Design review: a minibinder for a Paenibacillus transcriptional repressor

The binder covers a patch of helix and adjoining loop on a transcriptional repressor from Paenibacillus, where tyrosine rings lie among glycines and polar side chains.

Target sequence: MTVNHQLAEQLKKLSDRGMRLTEQRKAMICLLLNSARPLSAVDIYQEMEKEFNGLSYGTVYQNIKLFKELLIIESFVLADEVRFRVINREKPMYYLICMDCERTIPVDVQPEELGLPMPTKSFQPVSYKLDVYGYCVDCNTLNH

Starting binder, 88 residues: GLERIKAAVEGFVAKAKEKGVRFTITSDEEGINIFNDRGRLVYSVSVDPDKPEDVADLFRMNSSGRMQLLAADLDADQLAKLLDALLQ

Co-folded model of the target and the binder:
């Protein structure tokens, strides 16, 4: 799936809910789709202000909150900082995260396929998240 | 709309200057950043484009380097009152 196709899919989530497709919203989703690593709110602000003179940090925060509510992005903690990434699949999947360069690689395998125990009738799961931390090939030769 | 929100922020900056506290601002059509005299972001005001009325959220930079929401859905009068209270 191309970045343009993924962008159109995420923008549809906004328009389906009656939200405006502002240029800043389009640019933020595009930035996150093109980033090889997860970005913090500060990272997002710093990259976007290169294109948007006078960009309000409050607007970046508001759009992060909106995108989380619409399941366009998800958050997690990396290096003691909240980071964000685009939800590229209709169902949860897991990610390989390099501890050195922070490159994030999506893996198209469900947790059930990994032999993880799943709840029965005594618990109804709503969602799950799996991140695997390690070192990519480029970082593994010197640091580990 | 945004003109009244911007006027409230400009009033805050002017009042702060009278008290010897210098702020500078940048803005676009969706919001305003407020910087201290060392050029650091200290407050941000954001107008929600999805809402039919001109209301804004007020954010403050906390000690951990993250923006904290102080109040949501402020009209210009409410924003001015809250900003005035922050000068006290």
């Amino acid at each position: 799936m191309t970045v343009n196709h993924q962008l159109a899919e995420q923008l549809k989530k906004l328009s389906d809910r009656g939200m405006r497709l502002t240029e800043q919203r389009k640019a933020m989703i595009c930035l996150l789709l093109n980033s090889a690593r997860p970005l913090s709110a500060v990272d997002i602000y710093q990259e976007m202000e290169k294109e948007f003179n006078g960009l309000s940090y409050g607007t970046v925060y508001q759009n992060i909150k909106l995108f989380k509510e619409l399941l366009i992005i998800e958050s997690f903690v990396l290096a003691d900082e909240v980071r964000f990434r685009v939800i590229n699949r209709e169902k949860p999947m897991y990610y390989l995260i390099c501890m050195d360069c922070e490159r994030t690689i999506p893996v198209d395998v469900q947790p059930e396929e990994l032999g993880l125990p799943m709840p029965t009738k005594s618990f109804q799961p709503v969602s799950y998240k799996l991140d695997v931390y390690g070192y990519c090939v480029d970082c593994n030769t010197l640091n580990h | 709309g945004l003109e009244r929100i911007k006027a409230a922020v400009e009033g805050f900056v002017a009042k702060a200057k009278e008290k010897g506290v210098r702020f500078t601002i940048t803005s676009d059509e969706e919001g305003i950043n407020i910087f201290n005299d060392r050029g650091r972001l200290v407050y941000s005001v954001s107008v929600d484009p999805d809402k039919p009325e001109d209301v804004a959220d007020l954010f403050r930079m906390n000690s951990s380097g993250r923006m904290q929401l102080l109040a949501a859905d402020l009209d210009a009068d409410q924003l001015a009152k809250l900003l005035d209270a922050l000068l006290q």

At the outset, the binder's strands and loops lie across the target from G54 to Q62, also reaching target Y45 and a few residues between M19 and R25. All structures and outcomes here are computed, so experiments could tell a different story. Each variant is made from the incumbent, the best design so far, and mutated positions always belong to the binder.

1. D to G at position 28 removes a first-strand side chain that hydrogen bonds to target Q24 and rests against G54. Predicted affinity is about the same, and the starting design stays. The glycine makes a backbone hydrogen bond with target G54, which may offset the lost contacts, while the bonds around binder S46 rearrange.

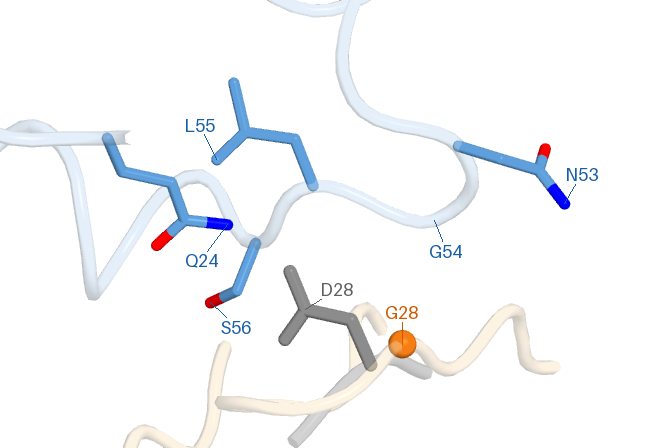
D to G at position 28, with the old side chain gray, the new residue orange, and target Q24 and N53 through S56 blue. These views use one predicted model apiece and draw its polar contacts as dashes; the discussion ignores those that don't recur across predictions.

2. S to R at position 63 alters a loop residue that has no stable contact with the target. Predicted affinity is higher, and this variant becomes the incumbent. The arginine finds no lasting partner either, but the pose shifts: binder D28 leaves target Q24 and G54 to hydrogen bond with S56, and binder L41 loses contact with target Y57. The benefit seems indirect, and the contacts do not reveal why the binder moves.

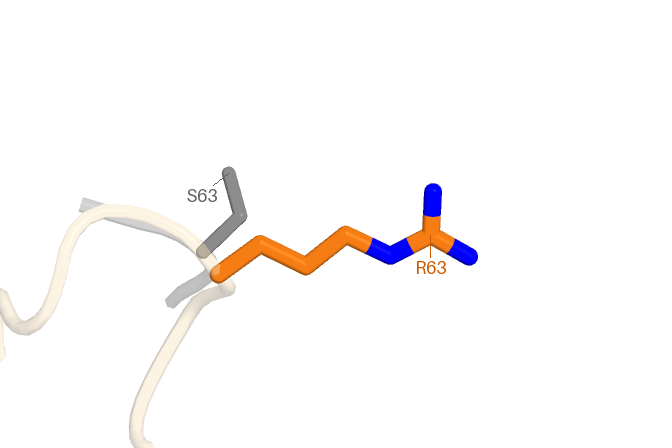
S to R at position 63, with the previous binder overlaid on the variant's pose.

3. L to Q at position 41 puts an amide in place of a loop leucine that lies against target Y45. The variant has far lower predicted affinity and is dropped. No reliable pose emerges. Leucine can shield a tyrosine ring from water, and polar glutamine probably does this poorly.

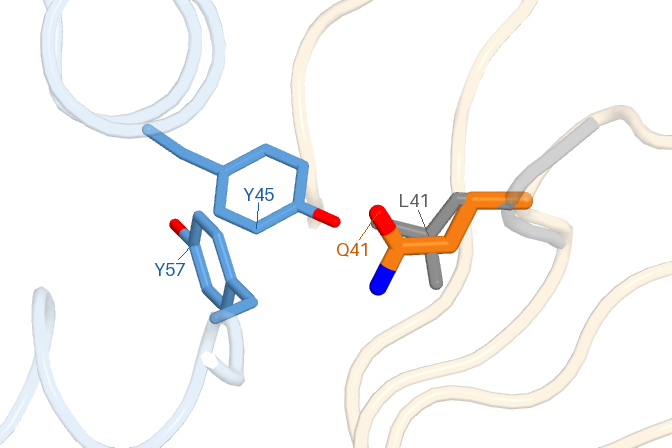
L to Q at position 41, overlaid on the incumbent's pose beside target Y45 and Y57.

4. This variant combines F to Y at position 23, S to A at 46, F to M at 59 and S to R at 64. Binder S46, on the third strand, hydrogen bonds to target Q62 and the G58 backbone. Binder F59, on the fourth, sits against target Y57 and Y61, while loop positions 23 and 64 have no regular partner. Predicted affinity is higher, and all four mutations carry forward. Binder A46 now meets target Y61, and binder M59 keeps both tyrosines; positions 23 and 64 stay out of contact. Binder L41 regains target Y57, binder D57 settles against target Y61, and the binder V47 backbone bonds to target Q62, although binder M67 loses target V42. A small alanine and a flexible methionine may fit the rings more closely, but no single mutation can be credited.

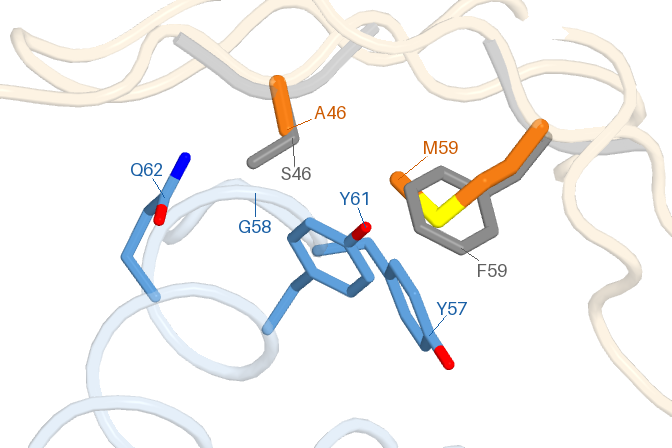
S to A at position 46 and F to M at 59, with target Y57, G58, Y61 and Q62.

5. E to S at position 30 shortens a loop residue touching target T59 and Q62. With predicted affinity essentially unchanged, the incumbent stands. Serine keeps only the T59 contact, and a new salt bridge from binder E29 to target R20 may compensate.

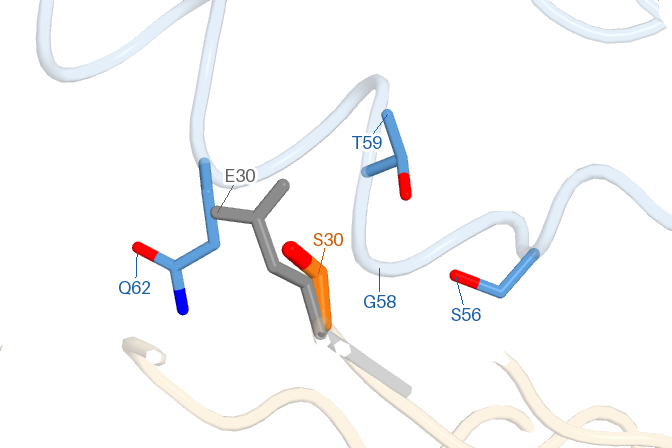
E to S at position 30, with target S56, G58, T59 and Q62.

6. L to G at position 69 removes a fifth-strand side chain that only grazes target Y61. Predicted affinity is much lower, and the leucine stays. The variant has no dependable pose. So slight a contact hardly explains the loss; more likely, glycine destabilizes the strand or the binder's own packing.

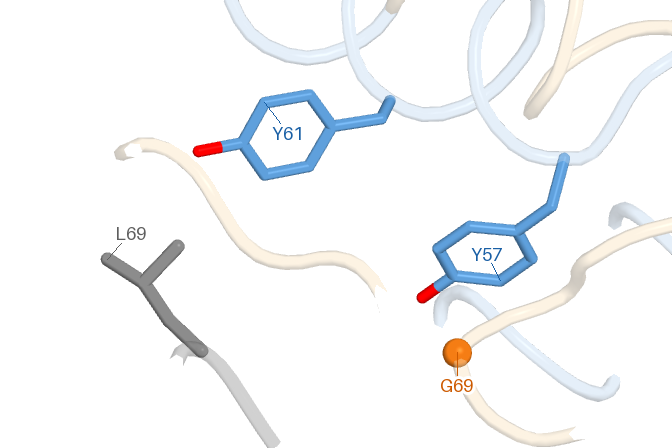
L to G at position 69, overlaid on the incumbent's pose near target Y57 and Y61.

7. S to Q at position 27 lengthens a first-strand residue that brushes target G54. Predicted affinity holds level, and the mutation is not kept. Glutamine makes the same marginal contact, so its extra reach apparently adds nothing.

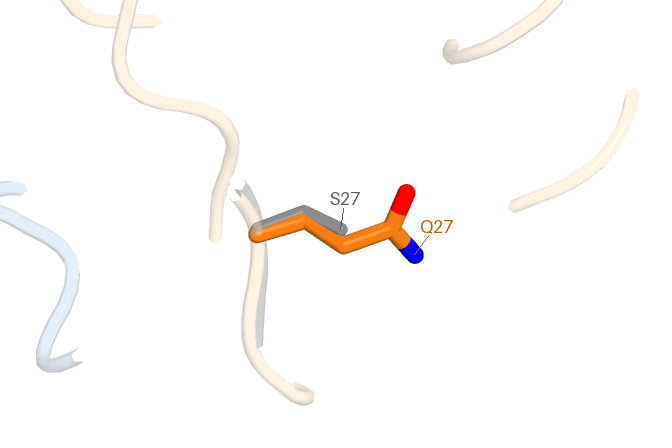
S to Q at position 27, with no target residue near enough to draw.

8. V to I at position 21 enlarges a loop residue with no persistent target contact. The incumbent remains, as predicted affinity is similar. Isoleucine does not engage the target either, consistent with a conservative change outside the interface.

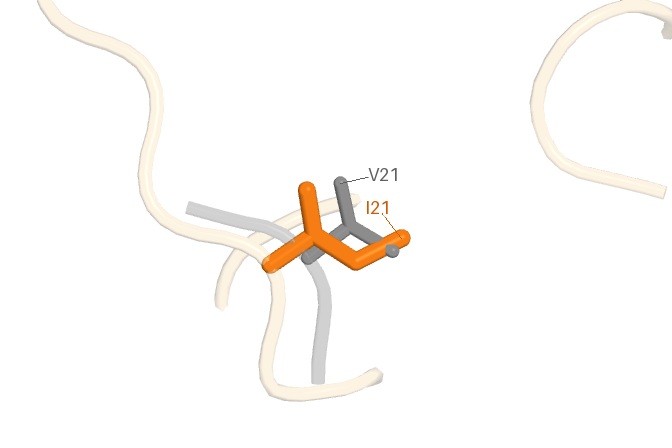
V to I at position 21, showing only the binder.

9. Here the mutations are D to E at position 28, A to Q at 46, R to K at 66 and M to K at 67. Binder D28 hydrogen bonds to target S56 and T59. Binder R66 forms a salt bridge with target E81 and bonds to the A79 and D80 backbone. Binder A46 and M67 touch target Y61 and Y57, respectively. Predicted affinity comes out far lower, and the set is discarded. With no convincing pose, the cause is uncertain. The swaps at 28 and 66 preserve charge but alter hydrogen-bond geometry, while the other two bring polar groups to the tyrosines.

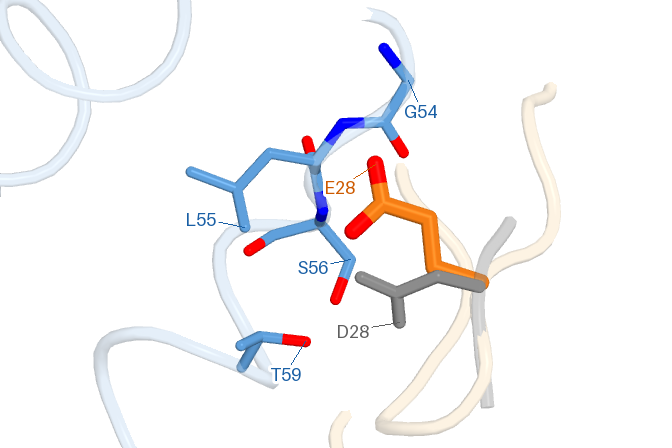
D to E at position 28, overlaid on the incumbent's pose with target G54, L55, S56 and T59.

10. P to T at position 52 replaces a loop proline lacking any stable target contact. There is no appreciable change in predicted affinity, so proline stays. Threonine also has no partner, and the loop seems not to need proline's rigidity.

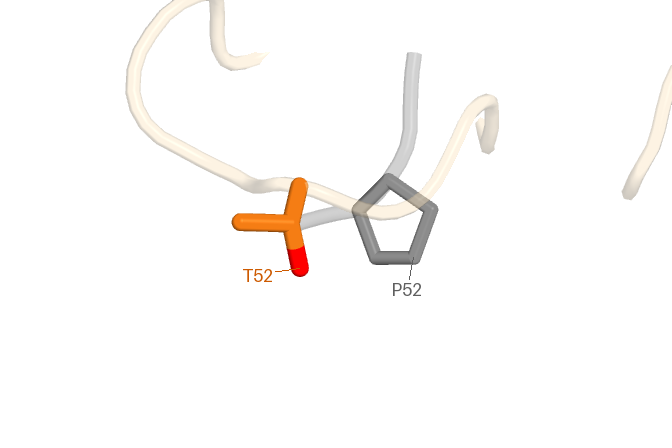
P to T at position 52, with no target residue in view.

11. A to S at position 46 and M to F at 59 restore starting residues, alongside M to L at 67 and L to I at 70. The first three positions together cover target Y57 and Y61, while binder L70 has no regular contact. The result is a much lower predicted affinity, and the incumbent holds. Binder S46 hydrogen bonds to target T59 and Q62, binder F59 meets target G58 and Y61, and binder L67 touches both tyrosines. Position 70 remains uninvolved, but packing is lost between binder D57 and target Y61, and between binder M61 and target V42. The added hydrogen bonds may not repay a poorer fit. This agrees with variant 4, though neither isolates positions 46 and 59.

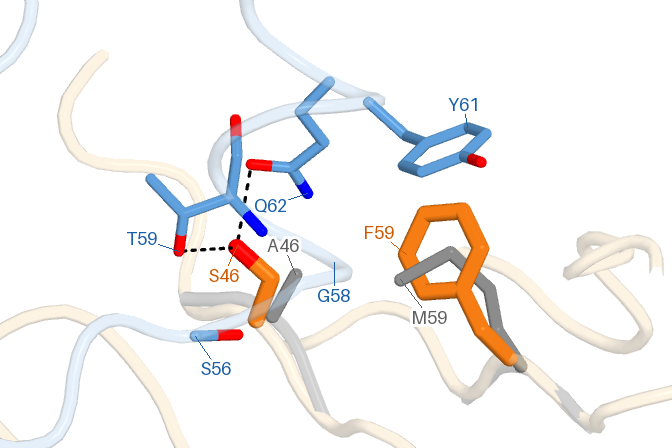
A to S at position 46 and M to F at 59, with the incumbent overlaid on the variant's pose near target G58, T59, Y61 and Q62.

12. D to R at position 28 comes with F to V at 35, D to M at 48 and L to Y at 69. Binder D28 bonds to target S56 and T59; the others lightly touch target Y45, Q62 and Y61, respectively. Predicted affinity is far lower, and none is retained. The binder cannot be placed reliably. Arginine probably cannot reproduce aspartate's short-reach hydrogen bonds, and resizing strand residues 35 and 69 may disturb the fold.

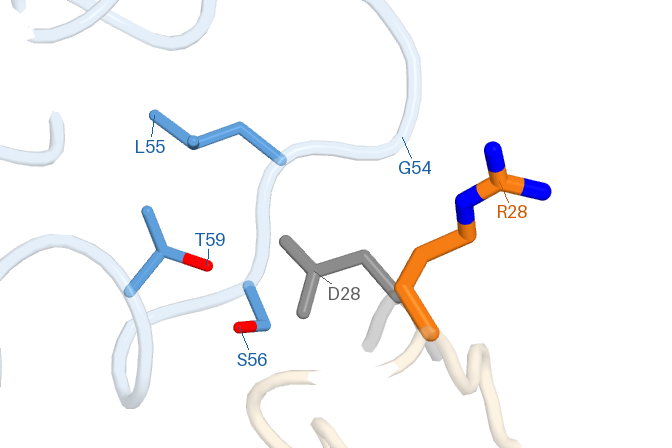
D to R at position 28, overlaid on the incumbent's pose with target G54, L55, S56 and T59.

13. This variant carries E to L at position 30, A to L at 46, D to S at 48 and M to H at 67. In that order, the old residues touch target T59 and Q62, rest on Y61, graze Q62 and lie against Y57. Much lower predicted affinity leaves the incumbent in place. Positions 30 and 48 keep their contacts, binder L46 meets target G58 and Y61, and binder H67 bonds to target Y57 and touches Y61. Binder D50 gains a salt bridge to target K65, and binder M61 reaches target Y57. However, binder V47 and D57 lose their holds on target Q62 and Y61. The bulkier residue at 46 may push these neighbors away, though the other mutations could contribute.

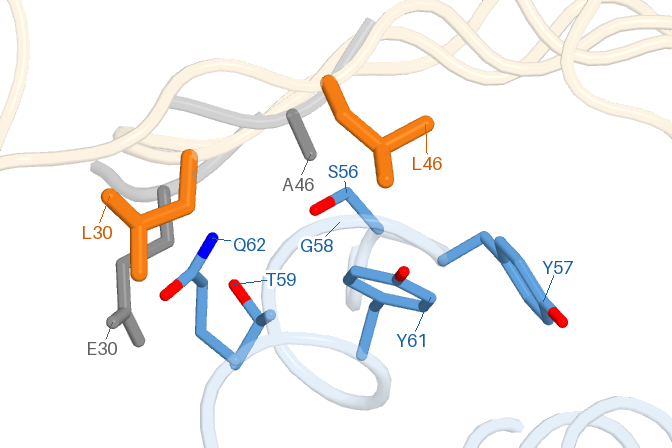
E to L at position 30 and A to L at 46, with target S56 through T59, Y61 and Q62.

14. N to D at position 33 joins F to W at 35, P to L at 49 and L to K at 69. Binder N33, on the second strand, hydrogen bonds to target Y45 and the backbone of L55 and Y57. Binder F35 and L69 skim target Y45 and Y61, and binder P49 has no lasting contact. Predicted affinity is sharply lower, and the variant is set aside. No trustworthy pose is found. Aspartate lacks asparagine's hydrogen-bond donor, a plausible cause that cannot be separated from the other changes.

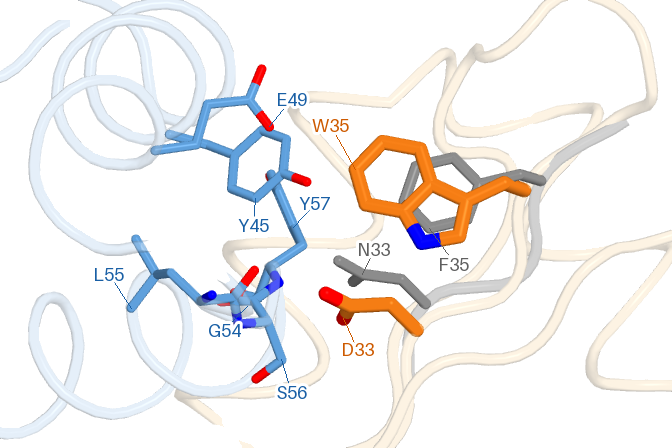
N to D at position 33 and F to W at 35, overlaid on the incumbent's pose with target Y45, E49 and G54 through Y57.

15. S to Q at position 27 returns with D to T at 28, A to G at 46 and D to K at 57. Binder S27 brushes target G54, and binder D28 bonds to target S56 and T59. Binder A46 and D57 both contact target Y61, the aspartate also through a hydrogen bond. The combination gives far lower predicted affinity and is not adopted. Its pose is unresolved. Since the mutation at 27 is neutral alone, suspicion falls on the other three, which could disrupt contacts with target S56 and Y61.

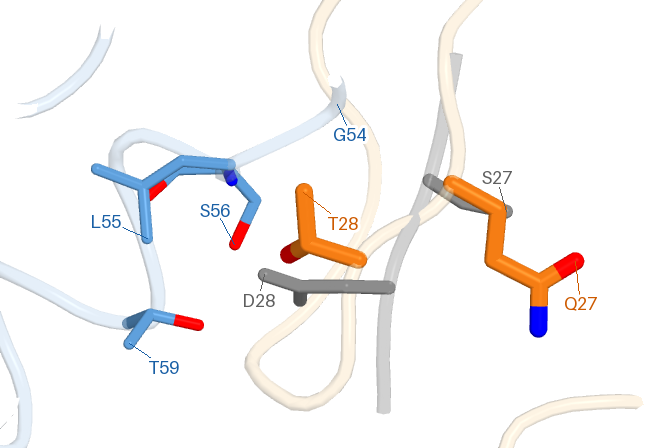
D to T at position 28 and S to Q at 27, overlaid on the incumbent's pose with target G54, L55, S56 and T59.

16. E to D at position 10 shortens a first-helix residue that has no steady partner on the target. Predicted affinity is comparable, and the incumbent is unchanged. Aspartate keeps the charge and also stays out of contact, which likely explains the tolerance.

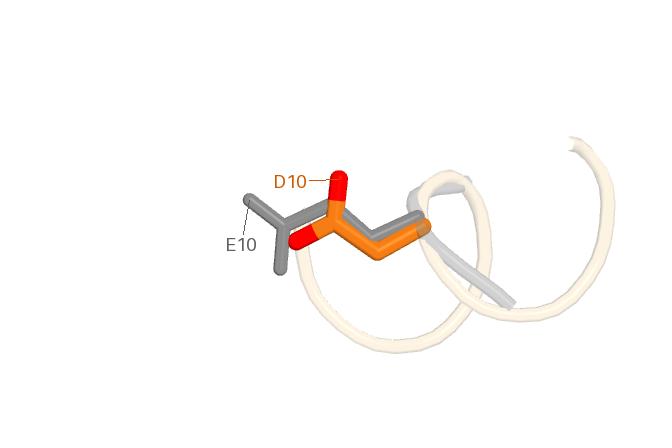
E to D at position 10, showing only the binder.

The best design is variant 4, with far higher predicted affinity than the start and a confidently modelled interface. It carries F to Y at position 23, S to A at 46, F to M at 59, and S to R at both 63 and 64.

Final binder: GLERIKAAVEGFVAKAKEKGVRYTITSDEEGINIFNDRGRLVYSVAVDPDKPEDVADLMRMNRRGRMQLLAADLDADQLAKLLDALLQ

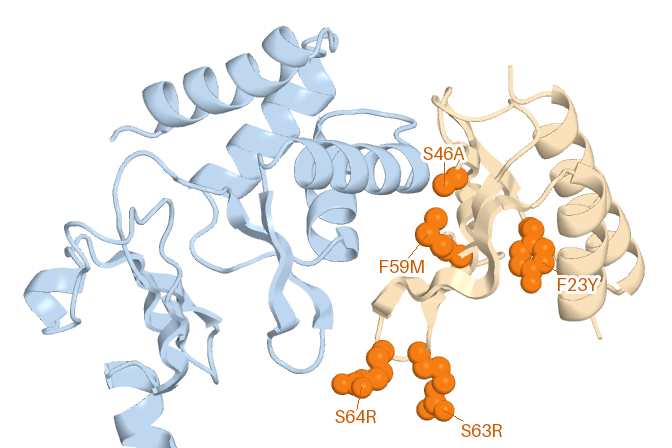
The final complex, with the target pale blue, the binder pale orange and the side chains that differ from the start as orange spheres.

The predictions favor a binder that fits nonpolar side chains around target Y45, Y57 and Y61: leucine at 41, a small alanine at 46, and flexible methionines at 59 and 67. Polar contacts surround this patch. Binder D28 bonds to target S56 and T59, binder N33 to target Y45 and the L55 and Y57 backbone, binder D57 to target Y61, and binder R66 to target A79 through E81. Of these preferences, only L41 is supported by a single mutation; the rest draw on contacts and combined changes, and D28 is dispensable in the starting pose. Single mutations also favor binder R63 and L69, despite little or no target contact.

The predictions disfavor glutamine at 41 and glycine at 69. Less certainly, they argue against resizing position 46, placing polar residues at 67, or changing the charge at 28, 33 or 57. Extra hydrogen bonds and salt bridges do not appear to make up for a disturbed fit around the target's tyrosines.